# A minibinder against a PepSY domain-containing protein

The target, a PepSY domain-containing protein from the Rhizobium/Agrobacterium group: MITEQQAIEAAERFLTHRKYTPWDETSVRVTFSEIKSRPTFVVSAYDAVPPGEEEWMQPPSVPVAYLVDAIGGIVYGIETERGRTVFG

The starting binder, 92 residues long: SVNMIIYEVDSFIVDGKTTVLVYFKVKGLDLKVVKDEDDVEDIDSFKISLKVGDEYEEVNLNDLNLSDSEVLRVKERLSKTMVKAVEDYRAN

This is the structural model for those sequences.
């Protein structure tokens, strides 16, 4: 199985497309779960506060969770306020 | 004509390819579809999911009281939306 740090790195690489903002490094949490019998590191974080803004200026939000396959180290899904999406 | 509303389009990189997630509404039902850039034009491969409570379940659009022509129009609009999303990503 991959390590928690490898799971965090996989999730961070995943979020580098223009649609997602950088995450708040201090909010990163990793839990292990079996999702439909698939061993998964669930890596969650809030979006980083944009430069020049304060936390109180941000709308209420739910963290984004990244579903990292604990065997292969691939992000295979996400979980947002709209629910869970599994890719492929 | 079918009453369809697309209310969110998300794009991200999965395994080196642009993947597009579309949230839409048909007949008051909340649905989604996800496809990568290689498959956004393959409308026969679209796996549509219906929101049931807090979860999504794969469904056939034909089971949602839509005619074959309505299903085709929904899938064609989804395909156009996802193709545009892939093109917009490549331009940036």
């Amino acid at each position: 199985m991959i390590t928690e740090q490898q799971a965090i790195e996989a999730a961070e690489r995943f979020l580098t497309h223009r649609k997602y903002t950088p995450w708040d490094e201090t909010s990163v949490r990793v839990t292990f779960s079996e999702i439909k019998s698939r061993p998964t590191f669930v890596v969650s974080a809030y979006d980083a506060v944009p430069p020049g803004e304060e936390e109180w200026m941000q709308p209420p939000s739910v963290p984004v969770a990244y579903l990292v396959d604990a065997i292969g180290g691939i992000v295979y899904g996400i979980e947002t306020e709209r629910g869970r999406t599994v890719f492929g | 004509s079918v009453n369809m509303i697309i209310y969110e389009v998300d794009s991200f990189i999965v395994d080196g390819k642009t993947t597009v997630l579309v949230y839409f509404k048909v007949k008051g039902l909340d649905l989604k579809v996800v496809k990568d850039e290689d498959d956004v034009e393959d409308i026969d491969s679209f796996k549509i999911s219906l929101k049931v409570g807090d979860e999504y379940e794969e469904v056939n659009l034909n089971d949602l009281n839509l005619s074959d022509s309505e299903v085709l129009r929904v899938k064609e609009r989804l395909s156009k939306t996802m193709v545009k999303a892939v093109e917009d990503y490549r331009a940036n």

The starting binder lays its strands across two neighboring parts of the target: a hydrophobic patch of Phe14, Ile78 and Phe87, with His17 nearby, and a polar stretch from Arg82 to Thr85. All structures and binding effects here are computed, and none has been tested by experiment.

Each variant is compared with its parent, the best design up to that point. Substitutions are always in the binder.

## The first strand and its surroundings

What does Glu8Asp + Phe12Ser + Asp88Pro + Tyr89Trp do?

The variant is predicted to bind worse and is dropped. In the parent's first strand, Glu8 forms a salt bridge with target Arg82, and Phe12 rests against target Phe14, Ile78 and Phe87. The variant cannot be placed reliably. Serine probably leaves that hydrophobic patch uncovered, and proline may disturb the binder's helix, but neither is tested alone.

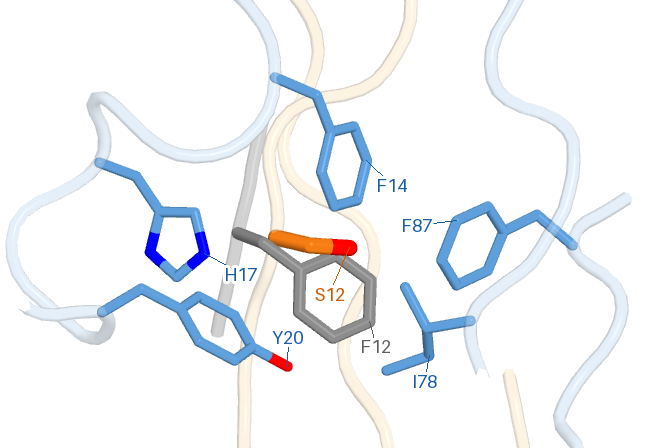
Phe12Ser laid onto the parent's pose near target Phe14, Ile78 and Phe87, with the old side chain gray, the new one orange and target residues blue. Dashes in these pictures mark polar contacts in a single prediction; a bond that most other predictions lack is treated as absent in the text.

How does Val9Asp + Val14Trp compare with the parent?

It is inferior by the score, so the parent stays. Binder Val9 has no stable target contact, while Val14 touches target Phe87. The variant's binding position is uncertain; either a new charge in the strand or the bulk of tryptophan could be responsible.

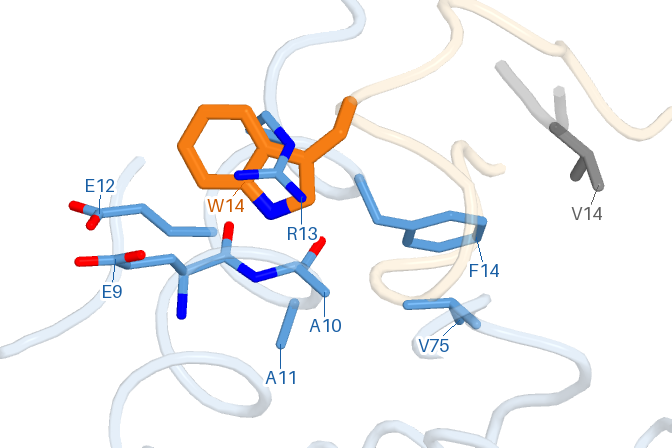
Val14Trp laid onto the parent's pose, with target Arg13, Phe14 and Val75.

What follows from Val14Phe + Lys32Arg + Val33Ile + Leu61Pro?

Predicted affinity decreases, and the set is discarded. The parent's Lys32, in the third strand, hydrogen-bonds to target Thr85 and the backbone of target Arg84, whereas binder positions 33 and 61 make no lasting contact. With no dependable model of the variant, the contacts cannot identify the cause.

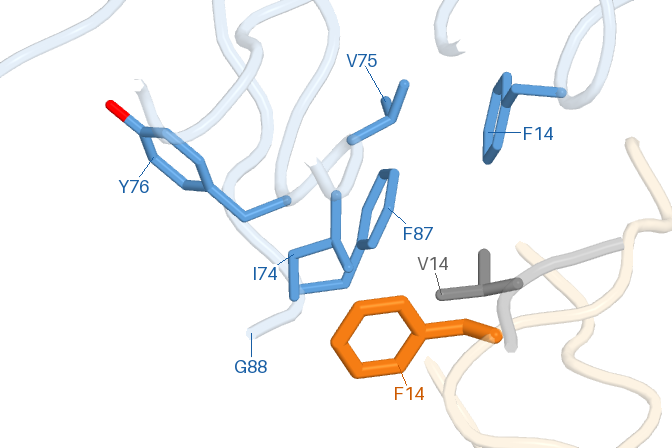
Val14Phe with target Tyr76, Phe87 and Gly88.

What does Tyr7Leu + Val14Phe do?

This variant is predicted to bind better and becomes the parent. Leu7 keeps tyrosine's contact with target Arg82, and the binder's new Phe14 reaches target Gly88 as well as Phe87. Elsewhere, binder Asp10 gains a salt bridge with target Arg18, and binder Tyr56 a hydrogen bond to the target's Arg82 backbone, although some packing is lost. The larger ring plausibly covers the hydrophobic surface more fully, but the credit belongs to the pair.

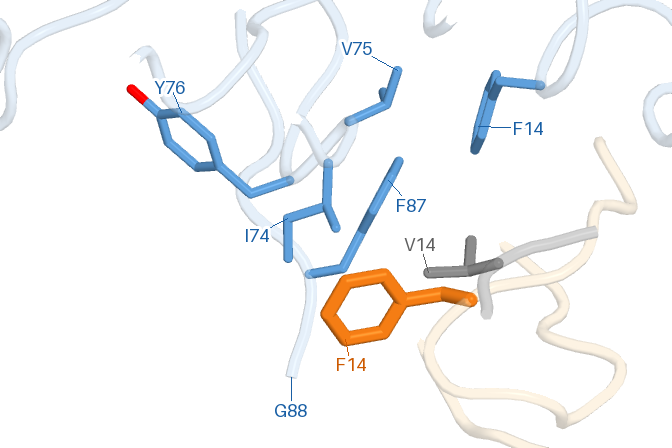
Val14Phe beside target Val75, Tyr76, Phe87 and Gly88.

## Around target Arg82 and His17

How does Tyr23Arg + Asp54Gly fare?

It is predicted to destabilize the complex greatly and is rejected. In the parent, second-strand Tyr23 lies against target Arg82, and loop residue Asp54 only grazes target Gly83. No trustworthy arrangement emerges for the variant. One arginine facing another may bring repulsion, and glycine may loosen the loop.

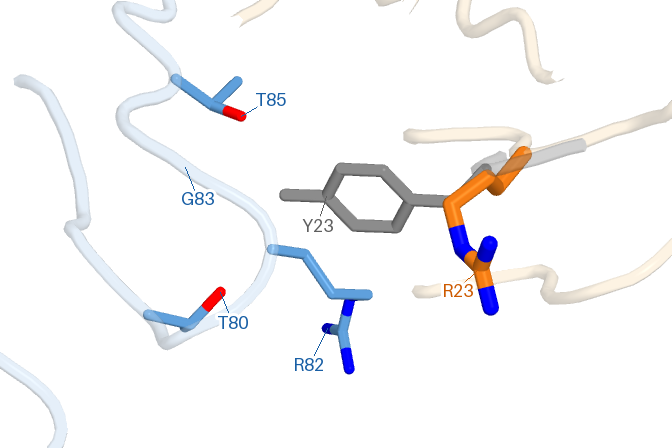
Tyr23Arg with target Thr80, Arg82 and Thr85.

What is the effect of Tyr89Phe?

Predicted affinity is essentially unchanged, and Tyr89 stays. From the binder's helix, tyrosine touches target His17 and Lys19 and hydrogen-bonds to the His17 backbone. Phenylalanine keeps only the packing against His17, which suggests that the hydroxyl contributes little.

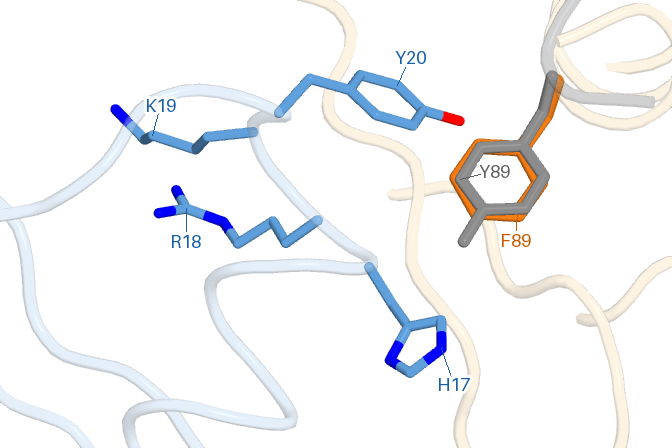
Tyr89Phe with target His17, Arg18, Lys19 and Tyr20.

Where does Asp10Tyr + Tyr23Thr stand?

It is far inferior by the score and is not kept. The pair removes the carboxylate that meets target Arg18 and the ring that lies against target Arg82. Either loss could matter, and the variant's placement is too uncertain to separate them.

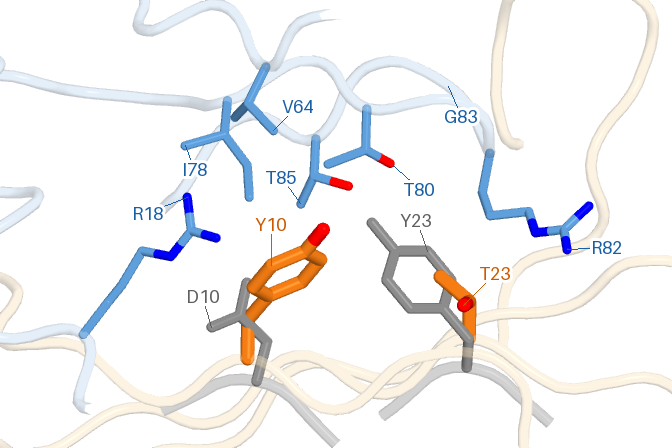
Asp10Tyr + Tyr23Thr with target Arg18, Arg82 and Thr85.

## The fifth strand and the loop before it

What happens with Asp54Phe?

Predicted affinity increases sharply, and the substitution is carried forward. Where aspartate merely brushes target Gly83, phenylalanine settles against target Glu79, Gly83 and Arg84 and makes a backbone-to-backbone hydrogen bond with Arg84. Neighboring binder Glu55 gains salt bridges with target Lys36 and Arg84, while binder Lys32 loses its hydrogen bonds. The ring probably suits the surface left open by glycine, and removing a negative charge near Glu79 may also help.

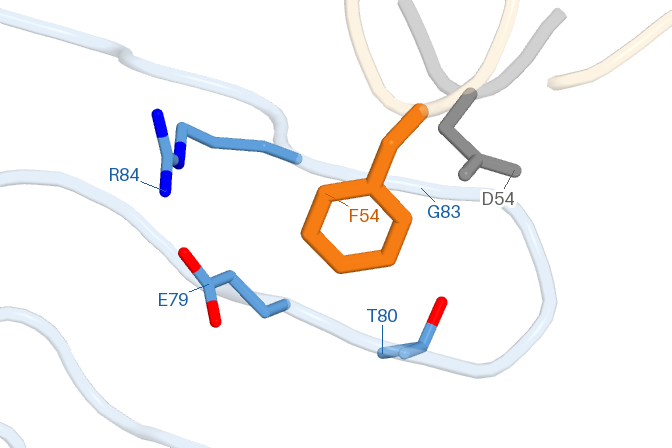
Asp54Phe with target Glu79, Gly83 and Arg84.

How does the complex respond to Glu55Asp + Tyr56Ser?

The variant is predicted to bind much worse, so the parent stands. In the fifth strand, Asp55 loses both salt bridges and scarcely reaches target Arg84, while Ser56 loses the hydrogen bond to the target's Arg82 backbone. Aspartate has the same charge as glutamate but is one carbon shorter, so reach may be the problem.

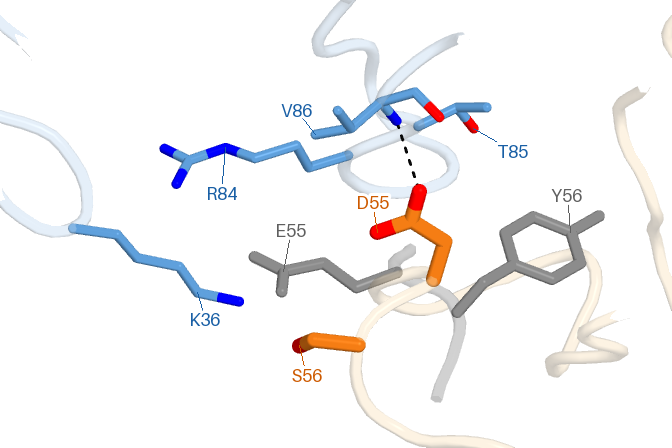
Glu55Asp + Tyr56Ser, with the parent laid onto the new pose, near target Lys36 and Arg84.

What does Ile13Asn + Tyr56Arg + Tyr89Ala + Asn92Ile do?

Predicted affinity decreases steeply, and none is retained. The parent's Ile13 and Tyr89 both touch target His17, its Tyr56 bonds to the target's Arg82 backbone, and its Asn92 skims target Tyr20. The variant has no reliable bound model. Reduced packing around His17 and a positive charge near the target's arginines are both possible causes.

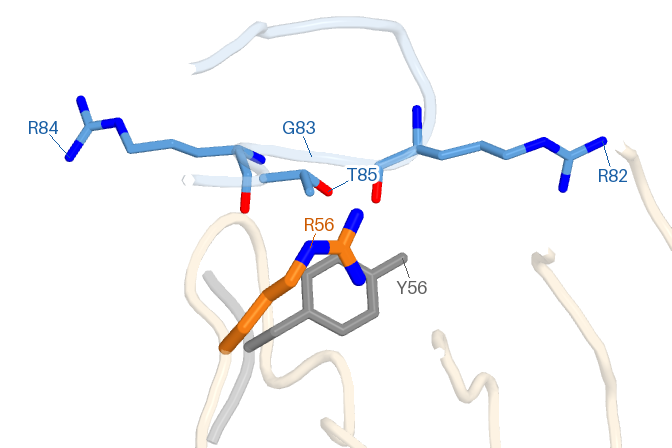
Tyr56Arg laid onto the parent's pose, with target Arg82, Gly83 and Arg84.

## Across the binder's strands

What is the effect of Tyr23Thr alone?

It is predicted to destabilize the complex severely, and tyrosine stays. Threonine still touches target Arg82 but lacks the hydrogen bond that Tyr23 makes to target Thr85 in this parent. Binder Lys51 and Tyr89 also lose packing. The position seems to need a long aromatic side chain, which can lie along the arginine and still reach Thr85.

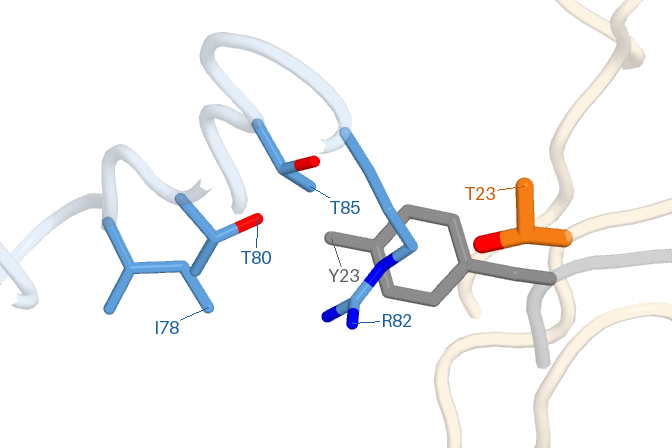
Tyr23Thr with target Thr80, Arg82 and Thr85.

How does Phe14Leu + Tyr23Phe compare?

The variant is inferior by the score and is set aside. Leu14 keeps contact with target Phe87 but not Gly88; Phe23 keeps target Arg82 but cannot hydrogen-bond to Thr85. Each substitution trims an interaction, so the cost may come from either or both.

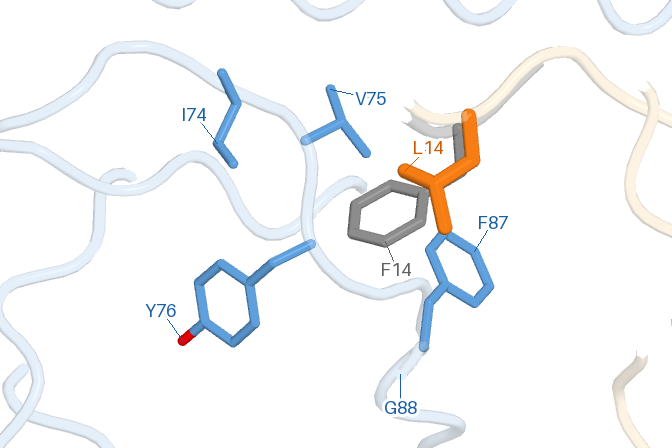
Phe14Leu with target Tyr76, Phe87 and Gly88.

What follows from Lys35Val + Asp36Asn + Lys51Gln + Glu76Arg?

The set is predicted to stabilize the complex, and all four pass into the parent. Only position 51, in the fourth strand, meets the target: glutamine keeps lysine's hydrogen bond to the target's Arg82 backbone but gives up the packing there. Binder Phe14 also gains contact with target Tyr76, while binder Ile13 leaves target His17. Removing a positive charge beside Arg82 may help, but the contacts do not clearly explain the gain.

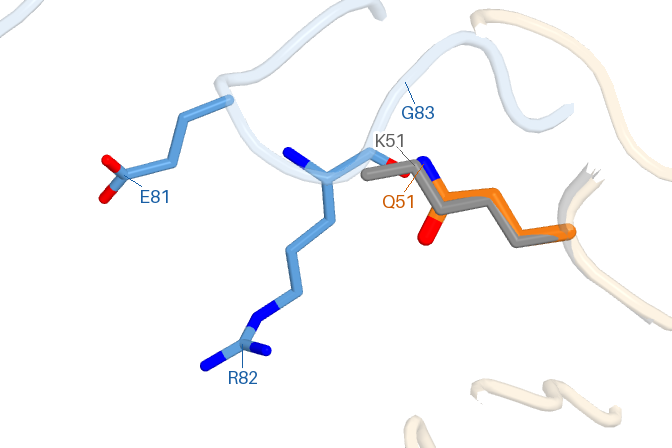
Lys51Gln with target Glu81, Arg82 and Gly83.

## Beside target Arg84

What does Tyr56Ser do alone?

It is about level with the parent by the score and is not adopted. Serine loses the bond to the target's Arg82 backbone and only grazes target Arg84. Binder Glu55 loses its bridge to target Lys36, while binder Lys32 regains hydrogen bonds to target Arg84 and Thr85, perhaps compensating. This tolerance points to Glu55Asp as the likelier cause of the loss with Glu55Asp + Tyr56Ser, although the parents differ.

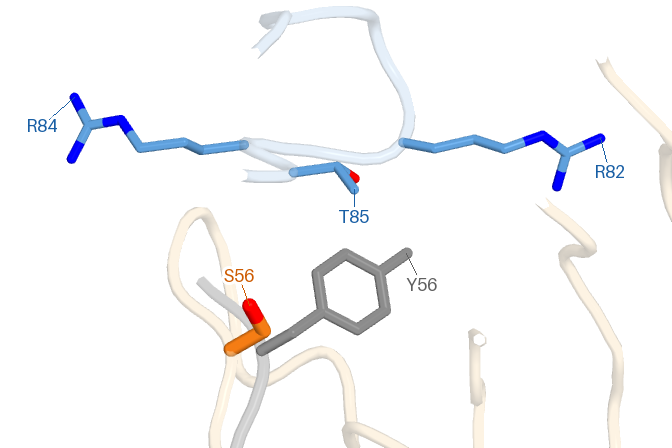
Tyr56Ser with target Arg82, Arg84 and Thr85.

How does Phe54Tyr + Tyr56Ser fare?

This pair is predicted to bind worse, leaving the parent in place. Tyr54 preserves phenylalanine's contacts and adds a hydrogen bond to target Glu79. Because Tyr56Ser alone is roughly neutral, the added hydroxyl is the likely cause. Its new bond may not repay the cost of shedding water.

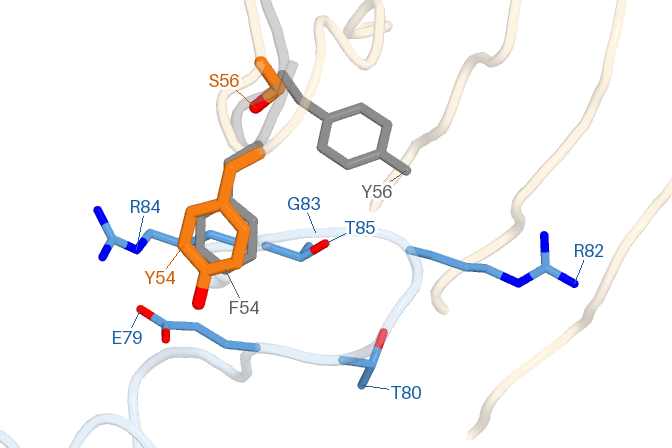
Phe54Tyr + Tyr56Ser with target Glu79, Gly83 and Arg84.

What happens with Lys25Arg + Lys32Arg + Phe54His + Tyr56Ser?

Predicted affinity decreases, and the parent is kept. His54 hydrogen-bonds to target Glu79 and retains the backbone bond with target Arg84, but no longer packs against that arginine. Arg32 bonds to target Thr85 and the backbones of target Arg82 and Arg84, while Arg25 makes no lasting contact. A smaller, more polar ring at 54 may be the weakness, though this variant does not isolate it.

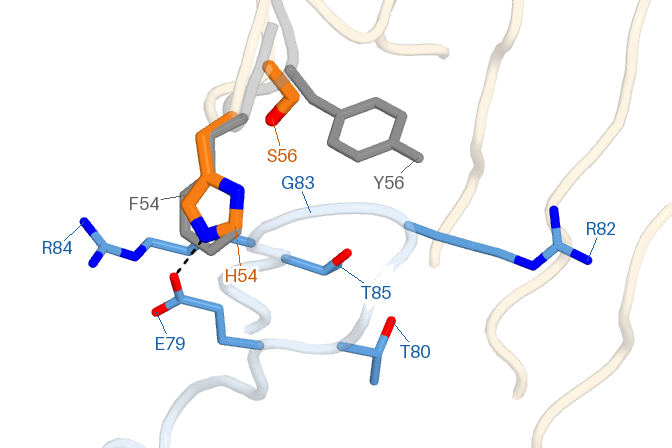
Phe54His + Tyr56Ser with target Glu79, Arg82 and Arg84.

## The whole interface

The best design overall carries Tyr7Leu + Val14Phe + Lys35Val + Asp36Asn + Lys51Gln + Asp54Phe + Glu76Arg. It is predicted to bind far better than the start, and its interface is modeled with confidence.

Its sequence: SVNMIILEVDSFIFDGKTTVLVYFKVKGLDLKVVVNEDDVEDIDSFKISLQVGFEYEEVNLNDLNLSDSEVLRVKRRLSKTMVKAVEDYRAN

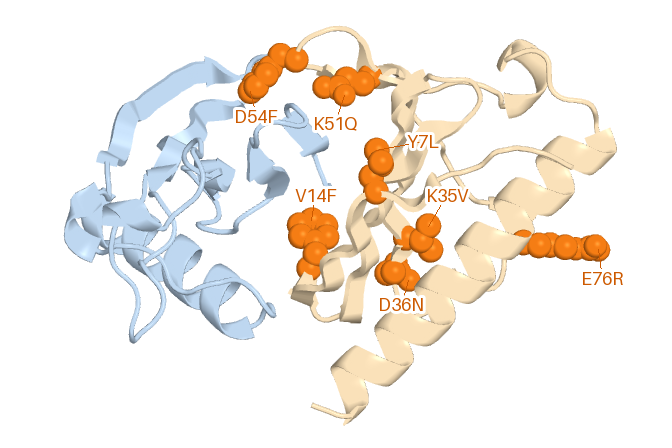
The final complex, with the target pale blue, the binder pale orange and side chains that differ from the start as orange spheres.

The predictions favor aromatic rings in the binder along the target's Glu79 to Thr85 stretch. Single substitutions support phenylalanine at 54, against target Glu79, Gly83 and Arg84, and tyrosine at 23, against target Arg82 and Thr85. Less directly, combined substitutions favor phenylalanines at 12 and 14 around target Phe87, aspartate at 10 facing target Arg18, and glutamate at 55 reaching target Arg84. Binder positions 56 and 89 tolerate serine and phenylalanine, respectively.

The same predictions argue against shrinking position 23, shortening the acid at 55, or placing a polar group at 54, even one that adds a hydrogen bond.